Side-chain substitutions in a minibinder for an archaeal GYD domain protein

The target is a GYD domain-containing protein from Archaea, and the sequence here may be just one domain of it. The binding site covers a helix, the strands beside it and nearby loops. The binder has 91 residues and meets this site with its own strands and loops.

Target sequence: MLFVSQLRVMPGQLDEATRLFKRPRLPNNVMVHEFFALFGKPDAIVIFEAPDASTAADFVTQFSHVAETITSLALPIEELKWTSPA

Starting binder: SRILREAREIVRRYRDDEEAYRRILEFLRERYGRDLIFSVEMEGEADVRKYEPLSPNIWVRIIVENGVEHVSVLARRGRRVAVEVFRRRLQ

Predicted complex (target, then binder):
């Protein structure tokens, strides 16, 4: 399952957040596809795979002391199915 | 823990797990407010081995790390699983 997390670093946490983002802990069966720092909002985005929502939560929770997080289940756009009467 | 006791009380009070789940979320939202850090609902299974069961379809997990308390609520809702994680800083 594919997830996207938006991360906004909390005031005073930039150094610790930077270290953590560069070397996050990976729960079993979690794979990070991309991890981008942004020059704007949010401060970072991570695209990752996890087998279920509870494992995804374990991965994201490690950032909660340095960042605000918003996580969404993601679908590659080519897998989106359009209804016939558009 | 007091959160676990309150969640168990809610489950005991409401025989319908769907209603109990809504009341647990209401209780946590009141206590934790805007510190919801994860909210995903999707079809499939979930790994509940680290969770404390409250009812046949509701689990809770409480973790304290780095001065932060996390309360995860996992609910089975038919074919779907919902996970919501609340955060409270302990300082």
């Amino acid at each position: 399952m594919l997830f996207v997390s938006q991360l906004r670093v909390m005031p005073g946490q930039l150094d610790e957040a930077t270290r953590l983002f560069k070397r996050p802990r990976l729960p079993n069966n979690v794979m990070v596809h991309e991890f981008f720092a942004l020059f704007g909002k949010p401060d970072a985005i991570v695209i990752f795979e996890a087998p279920d929502a509870s494992t995804a939560a374990d991965f994201v929770t490690q950032f909660s002391h340095v960042a605000e997080t918003i996580t969404s289940l993601a679908l590659p756009i080519e897998e989106l199915k359009w209804t016939s009467p558009a | 823990s007091r959160i676990l006791r309150e969640a168990r009380e809610i489950v005991r009070r409401y025989r319908d797990d769907e209603e109990a789940y809504r009341r647990i979320l209401e209780f946590l939202r009141e206590r934790y407010g805007r510190d919801l850090i994860f909210s995903v609902e999707m079809e499939g299974e979930a790994d509940v081995r680290k969770y404390e069961p409250l009812s046949p379809n509701i689990w809770v997990r409480i973790i304290v790390e780095n001065g932060v308390e996390h309360v995860s609520v996992l609910a089975r809702r038919g074919r779907r699983v919902a996970v919501e994680v609340f955060r409270r800083r302990l300082q």

All structures and outcomes here are computed from models of the interface, not measured. Each mutant carries one binder substitution and is compared with the template, meaning the best design so far.

1. E65G removes a side chain on the binder's third strand that forms a salt bridge with target Arg25. Predicted affinity decreases. Glycine makes no steady contact, and binder Arg87 also loses its hydrogen bond to the backbone of target Ala67. The missing charge pair and glycine's poor fit in strands could both contribute.

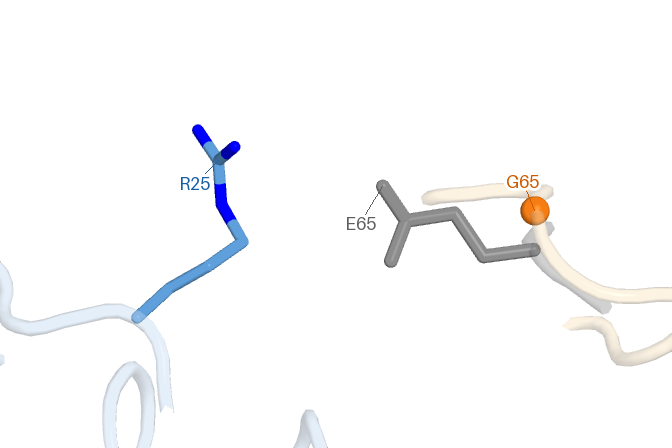
E65G near target Arg25, with the old side chain in gray, the new one in orange and target residues in blue. Each close-up shows one of several predicted models, with close polar atoms joined by dashes; the text goes by what most predictions agree on, which may be fewer bonds.

2. V83W puts tryptophan on the fifth strand, where valine rests against Ala53 and Ser54 of the target helix. The result is a large predicted loss. The complex cannot be modelled with confidence, plausibly because the indole is too big for the gap.

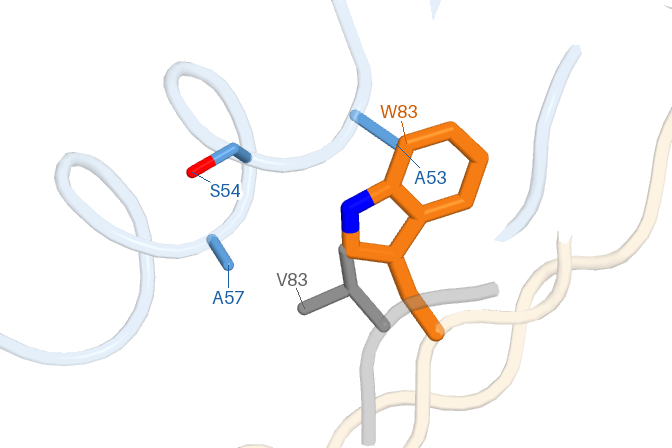
V83W with target Ala53, Ser54 and Ala57.

3. F38T replaces a first-strand ring that lies across target Ala53, Ala56, Ala57, Val60 and Thr71. Predicted affinity decreases sharply, and no reliable binding arrangement emerges. Threonine is probably too short and polar to cover this largely nonpolar patch.

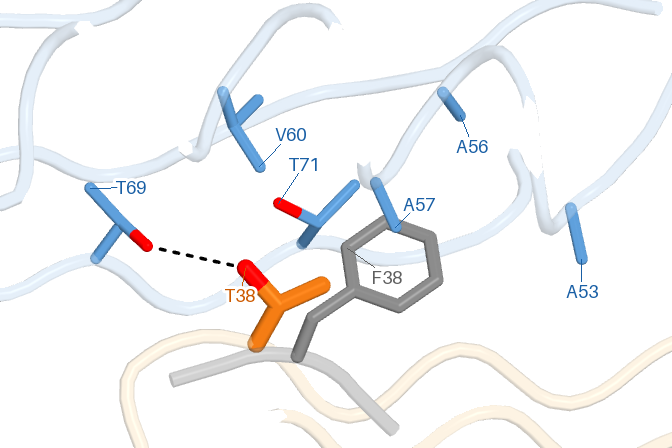
F38T with target Ala53, Ala56, Ala57, Val60 and Thr71.

4. V83F tries a phenyl ring in place of the valine touching target Ala53 and Ser54. A large predicted loss follows. The ring keeps those contacts and reaches target Ala57, but binder Ile37 switches its backbone hydrogen bond from target Thr69 to Thr71, and binder Met42 leaves target Phe3 and Leu73. The extra bulk seems to displace the first strand.

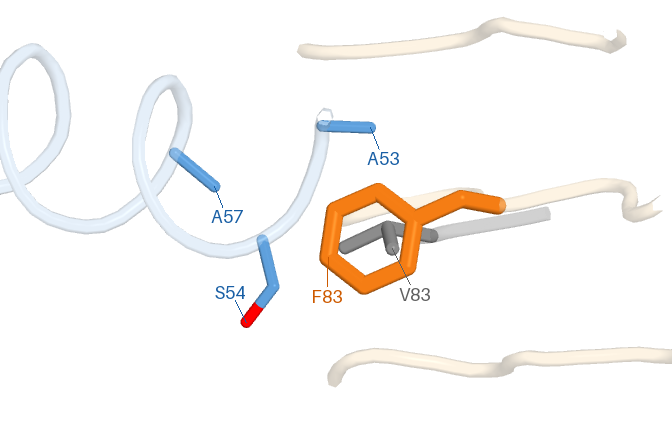
V83F beside target Ala53, Ser54 and Ala57.

5. F38D swaps the ring covering the target's helix alanines, Val60 and Thr71 for a carboxylate. Predicted affinity falls steeply, with no trustworthy model of the complex. Burying a charge without a partner is costly, which probably compounds the loss of the ring.

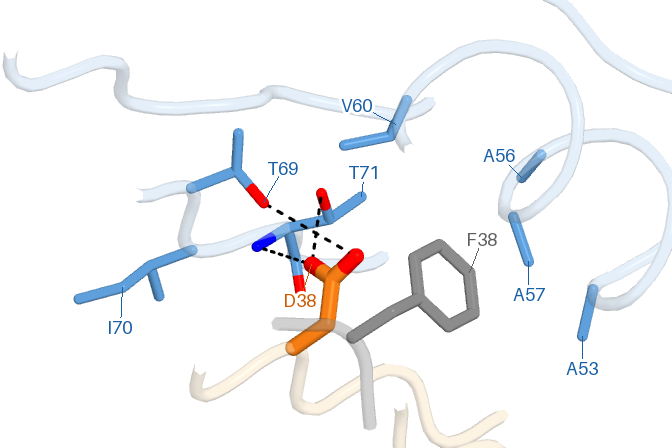
F38D among target Ala53, Ala56, Ala57, Val60 and Thr71.

6. I37H changes a first-strand residue that touches target Thr61 and Ser64 and makes a backbone hydrogen bond to Thr69. This gives a large predicted loss. Histidine keeps all of that, adds contact with target Val60 and Thr69, and hydrogen bonds to Thr69 and the Thr61 backbone. The contacts don't explain the result, though stripping water from a polar ring may cost more than the new bonds repay.

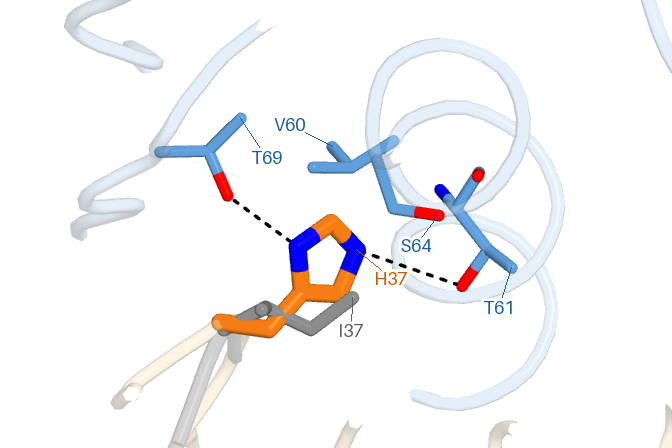
I37H with target Val60, Thr61, Ser64 and Thr69.

7. R89L replaces a fifth-strand arginine that leans on target Met10 and forms a salt bridge with Glu68. Predicted affinity decreases. Leucine still touches Met10, but apparently not well enough to make up for the missing charge pair.

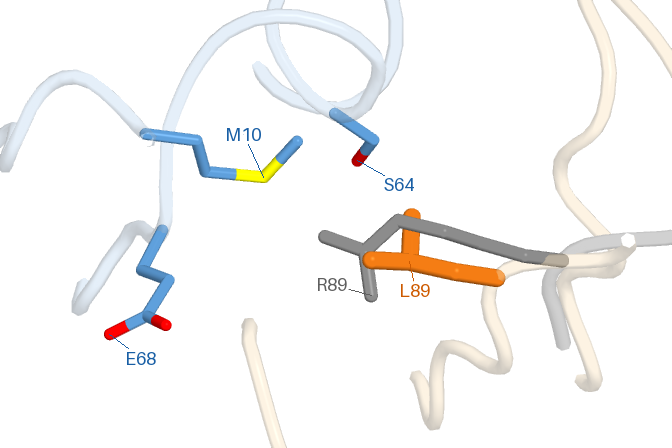
R89L near target Met10, Ser64 and Glu68.

8. V83Q sets a longer, polar side chain where valine meets target Ala53 and Ser54. The predicted loss is large, and the binder's placement becomes uncertain. As with the rings, lack of room is a likely cause.

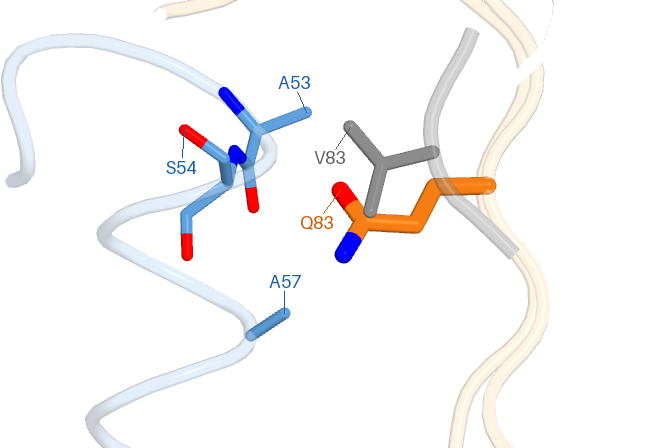
V83Q facing target Ala53, Ser54 and Ala57.

9. V83S shrinks that same valine, next to target Ala53 and Ser54, to serine. Predicted affinity decreases. Serine reaches only Ala53, binder Leu74 now touches Ser54, and binder Phe38 loses Ala53. This suggests the neighbors shift around an underfilled space.

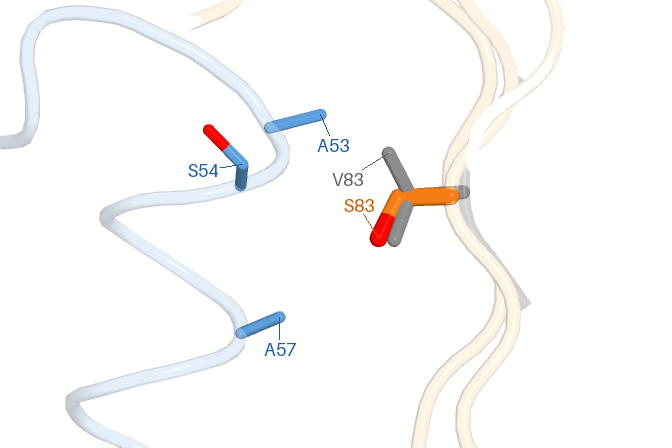
V83S with target Ala53, Ser54 and Ala57.

10. V83L adds just one carbon to the side chain against target Ala53 and Ser54. It brings a large predicted loss. Leucine touches both, but binder Ile37 loses its backbone bond to target Thr69, and binder Val40 and Met42 lose target Ala53 and Phe3, respectively. Even a modest increase in length appears to unseat the first strand.

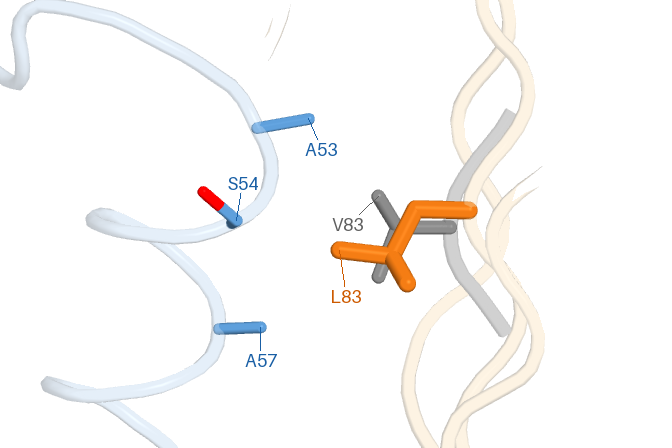
V83L against target Ala53, Ser54 and Ala57.

11. V83A trims the valine at target Ala53 and Ser54 to a methyl group. The outcome is a predicted loss. Alanine retains only Ala53, while binder Phe38 and Val40 both lose it. Since serine behaves similarly, size looks more important than polarity here, with too small tolerated better than too large.

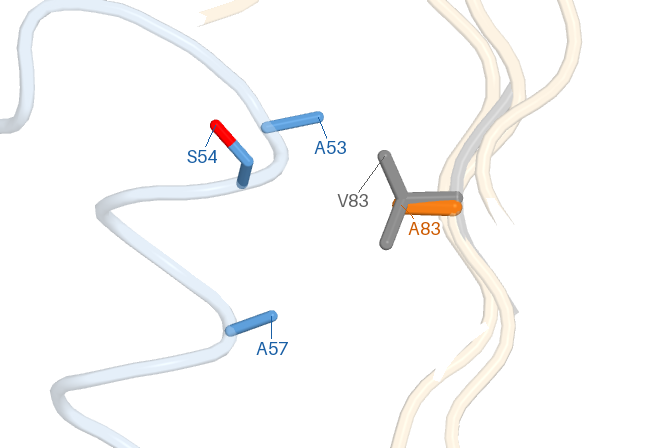
V83A near target Ala53, Ser54 and Ala57.

12. R87Q alters a fifth-strand arginine that lies against target Ser64, hydrogen bonds to the backbone of Ser64 and Ala67, and pairs with Glu68. Predicted affinity decreases greatly. Glutamine manages only a hydrogen bond to Ser64. It probably lacks the reach and charge to engage the backbone carbonyls and the carboxylate together.

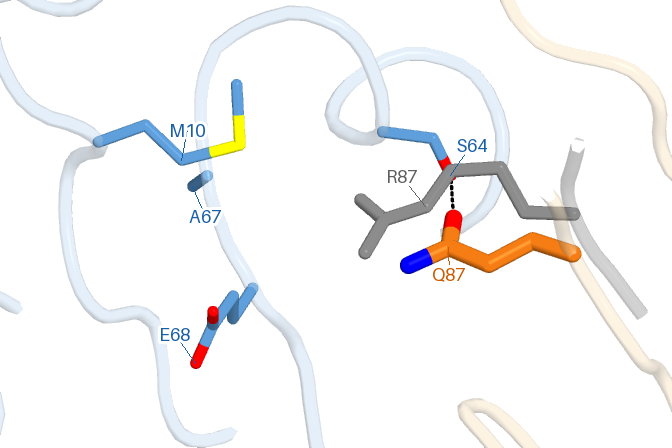
R87Q with target Ser64, Ala67 and Glu68.

13. L74R changes a fourth-strand leucine that only grazes target Ser54. There is a large predicted loss, and the model gives no dependable bound position. So faint a contact doesn't account for this, but arginine may crowd the interface or disturb the binder's own packing.

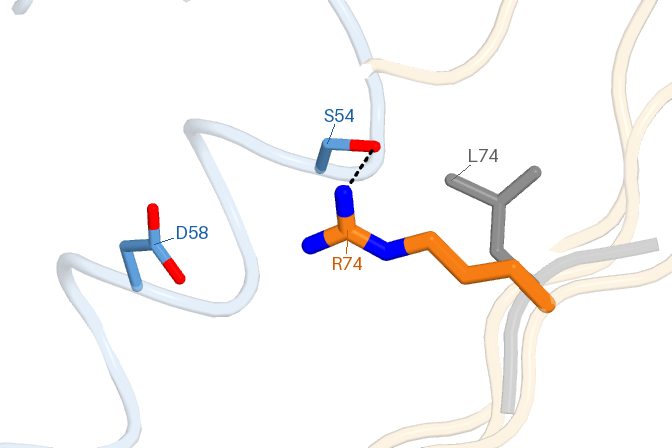
L74R near target Ser54 and Asp58.

14. Y51F removes the hydroxyl from a loop tyrosine resting on target Ser54. Predicted affinity decreases. Phenylalanine makes the same contact, so the reason is not evident from the interface.

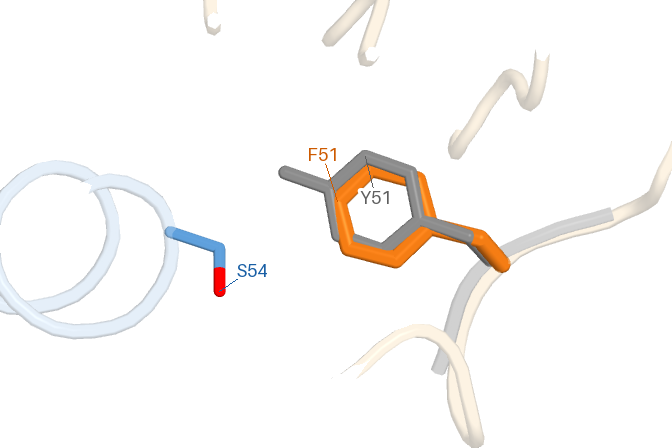
Y51F beside target Ser54.

15. R89F offers an aromatic ring in place of the arginine that contacts target Met10 and Glu68. This is a predicted gain, and the mutant becomes the template. Phenylalanine gives up the salt bridge and keeps Met10. Methionine interacts favorably with aromatic faces, which may be why the ring repays the lost charge pair when leucine does not.

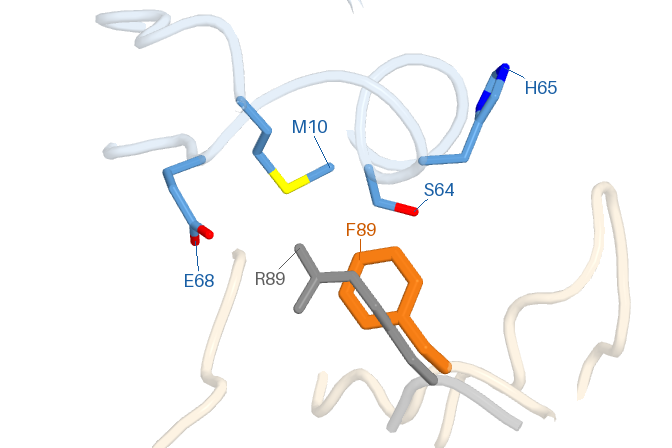
R89F with target Met10, Ser64, His65 and Glu68.

16. F89I exchanges that ring on target Met10 for a branched aliphatic side chain. Predicted affinity decreases, so Phe89 stays. Isoleucine still reaches Met10, while binder Ile37 loses target Ser64. Together with the leucine mutant, this suggests that being hydrophobic is not enough here.

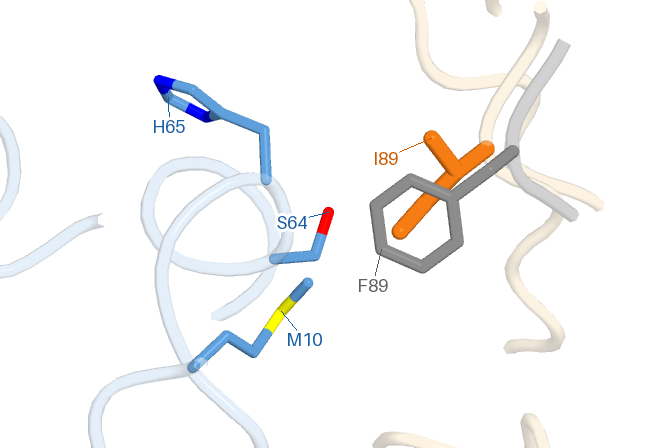
F89I with target Met10, Ser64 and His65.

17. E45A shortens a loop glutamate that has only marginal contact with target Asp52. Predicted affinity is essentially unchanged, and the template keeps Glu45. Alanine is just as peripheral, so the two acids probably repel each other very little.

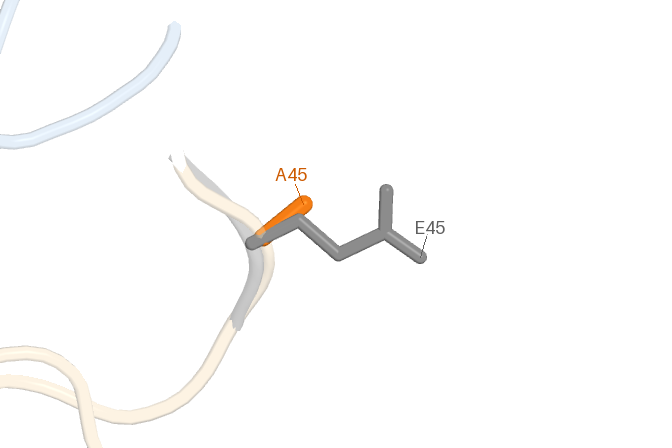
E45A, with no target residue close enough to be drawn.

18. M42Q replaces a first-strand methionine touching target Met1, Phe3, Ala53 and Leu73. Predicted affinity increases, and this becomes the template, with Phe89 carried along. Glutamine lets go of Phe3 and Leu73, keeps Met1 and Ala53, adds Asp52 and hydrogen bonds to the Ala53 backbone. Binder Ala46 also comes against target Asp52. Backbone groups at the start of a helix often lack partners, so the amide may supply something methionine cannot.

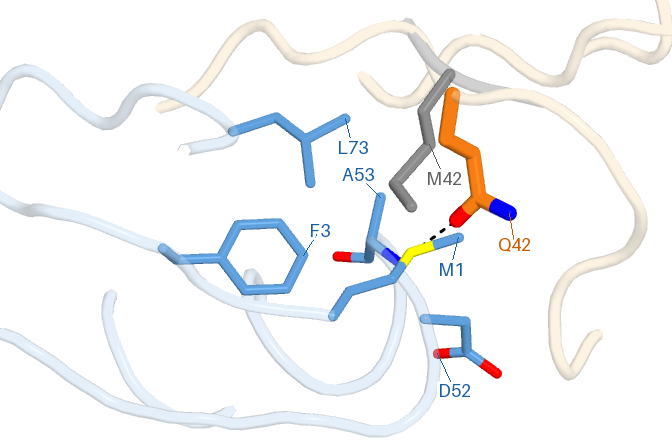
M42Q with target Met1, Phe3, Asp52, Ala53 and Leu73.

19. F38H puts a smaller, polar ring where phenylalanine spans target Ala53, Ala56, Ala57, Val60 and Thr71. The predicted loss is large. Histidine hydrogen bonds to the Ala53 backbone and still touches Ala56, Ala57 and Thr71, but no longer rests on Ala53 or Val60. As with threonine and aspartate, poorer nonpolar coverage is the likely problem.

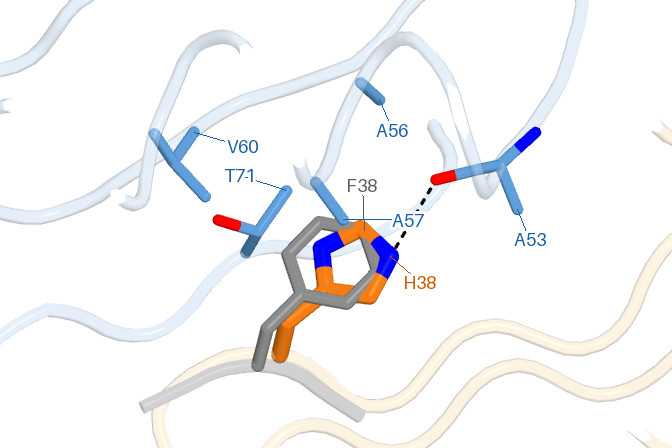
F38H with target Ala53, Ala56, Ala57, Val60 and Thr71.

The best design is mutant 18, carrying R89F and M42Q. It shows a large predicted gain over the starting binder, and its interface is modelled with confidence.

Final binder: SRILREAREIVRRYRDDEEAYRRILEFLRERYGRDLIFSVEQEGEADVRKYEPLSPNIWVRIIVENGVEHVSVLARRGRRVAVEVFRRFLQ

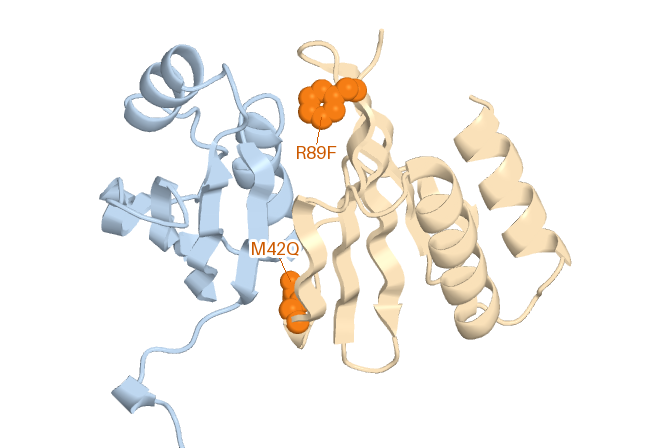
The final complex, with the target in pale blue, the binder in pale orange and the side chains that differ from the start as orange spheres.

The predictions favor a close, mostly nonpolar fit along the target helix. Binder position 38 wants phenylalanine across the alanines and Val60, position 83 wants something valine-sized at Ala53 and Ser54, and position 37 does better with isoleucine than histidine. Around that center, they favor binder Arg87 for the target backbone and Glu68, an aromatic ring at 89 for target Met10, and glutamine at 42 for the target Ala53 backbone. Binder Tyr51, Leu74 and Glu65 are worth keeping, although the final model no longer shows the Glu65 salt bridge. Position 45 tolerates alanine.

The predictions argue against polar or charged side chains at 38, any change of size at 83 (especially an increase), and leucine or isoleucine at 89. They also caution against judging a substitution by added contacts alone, since His37 and His38 both make new hydrogen bonds and both bring large predicted losses.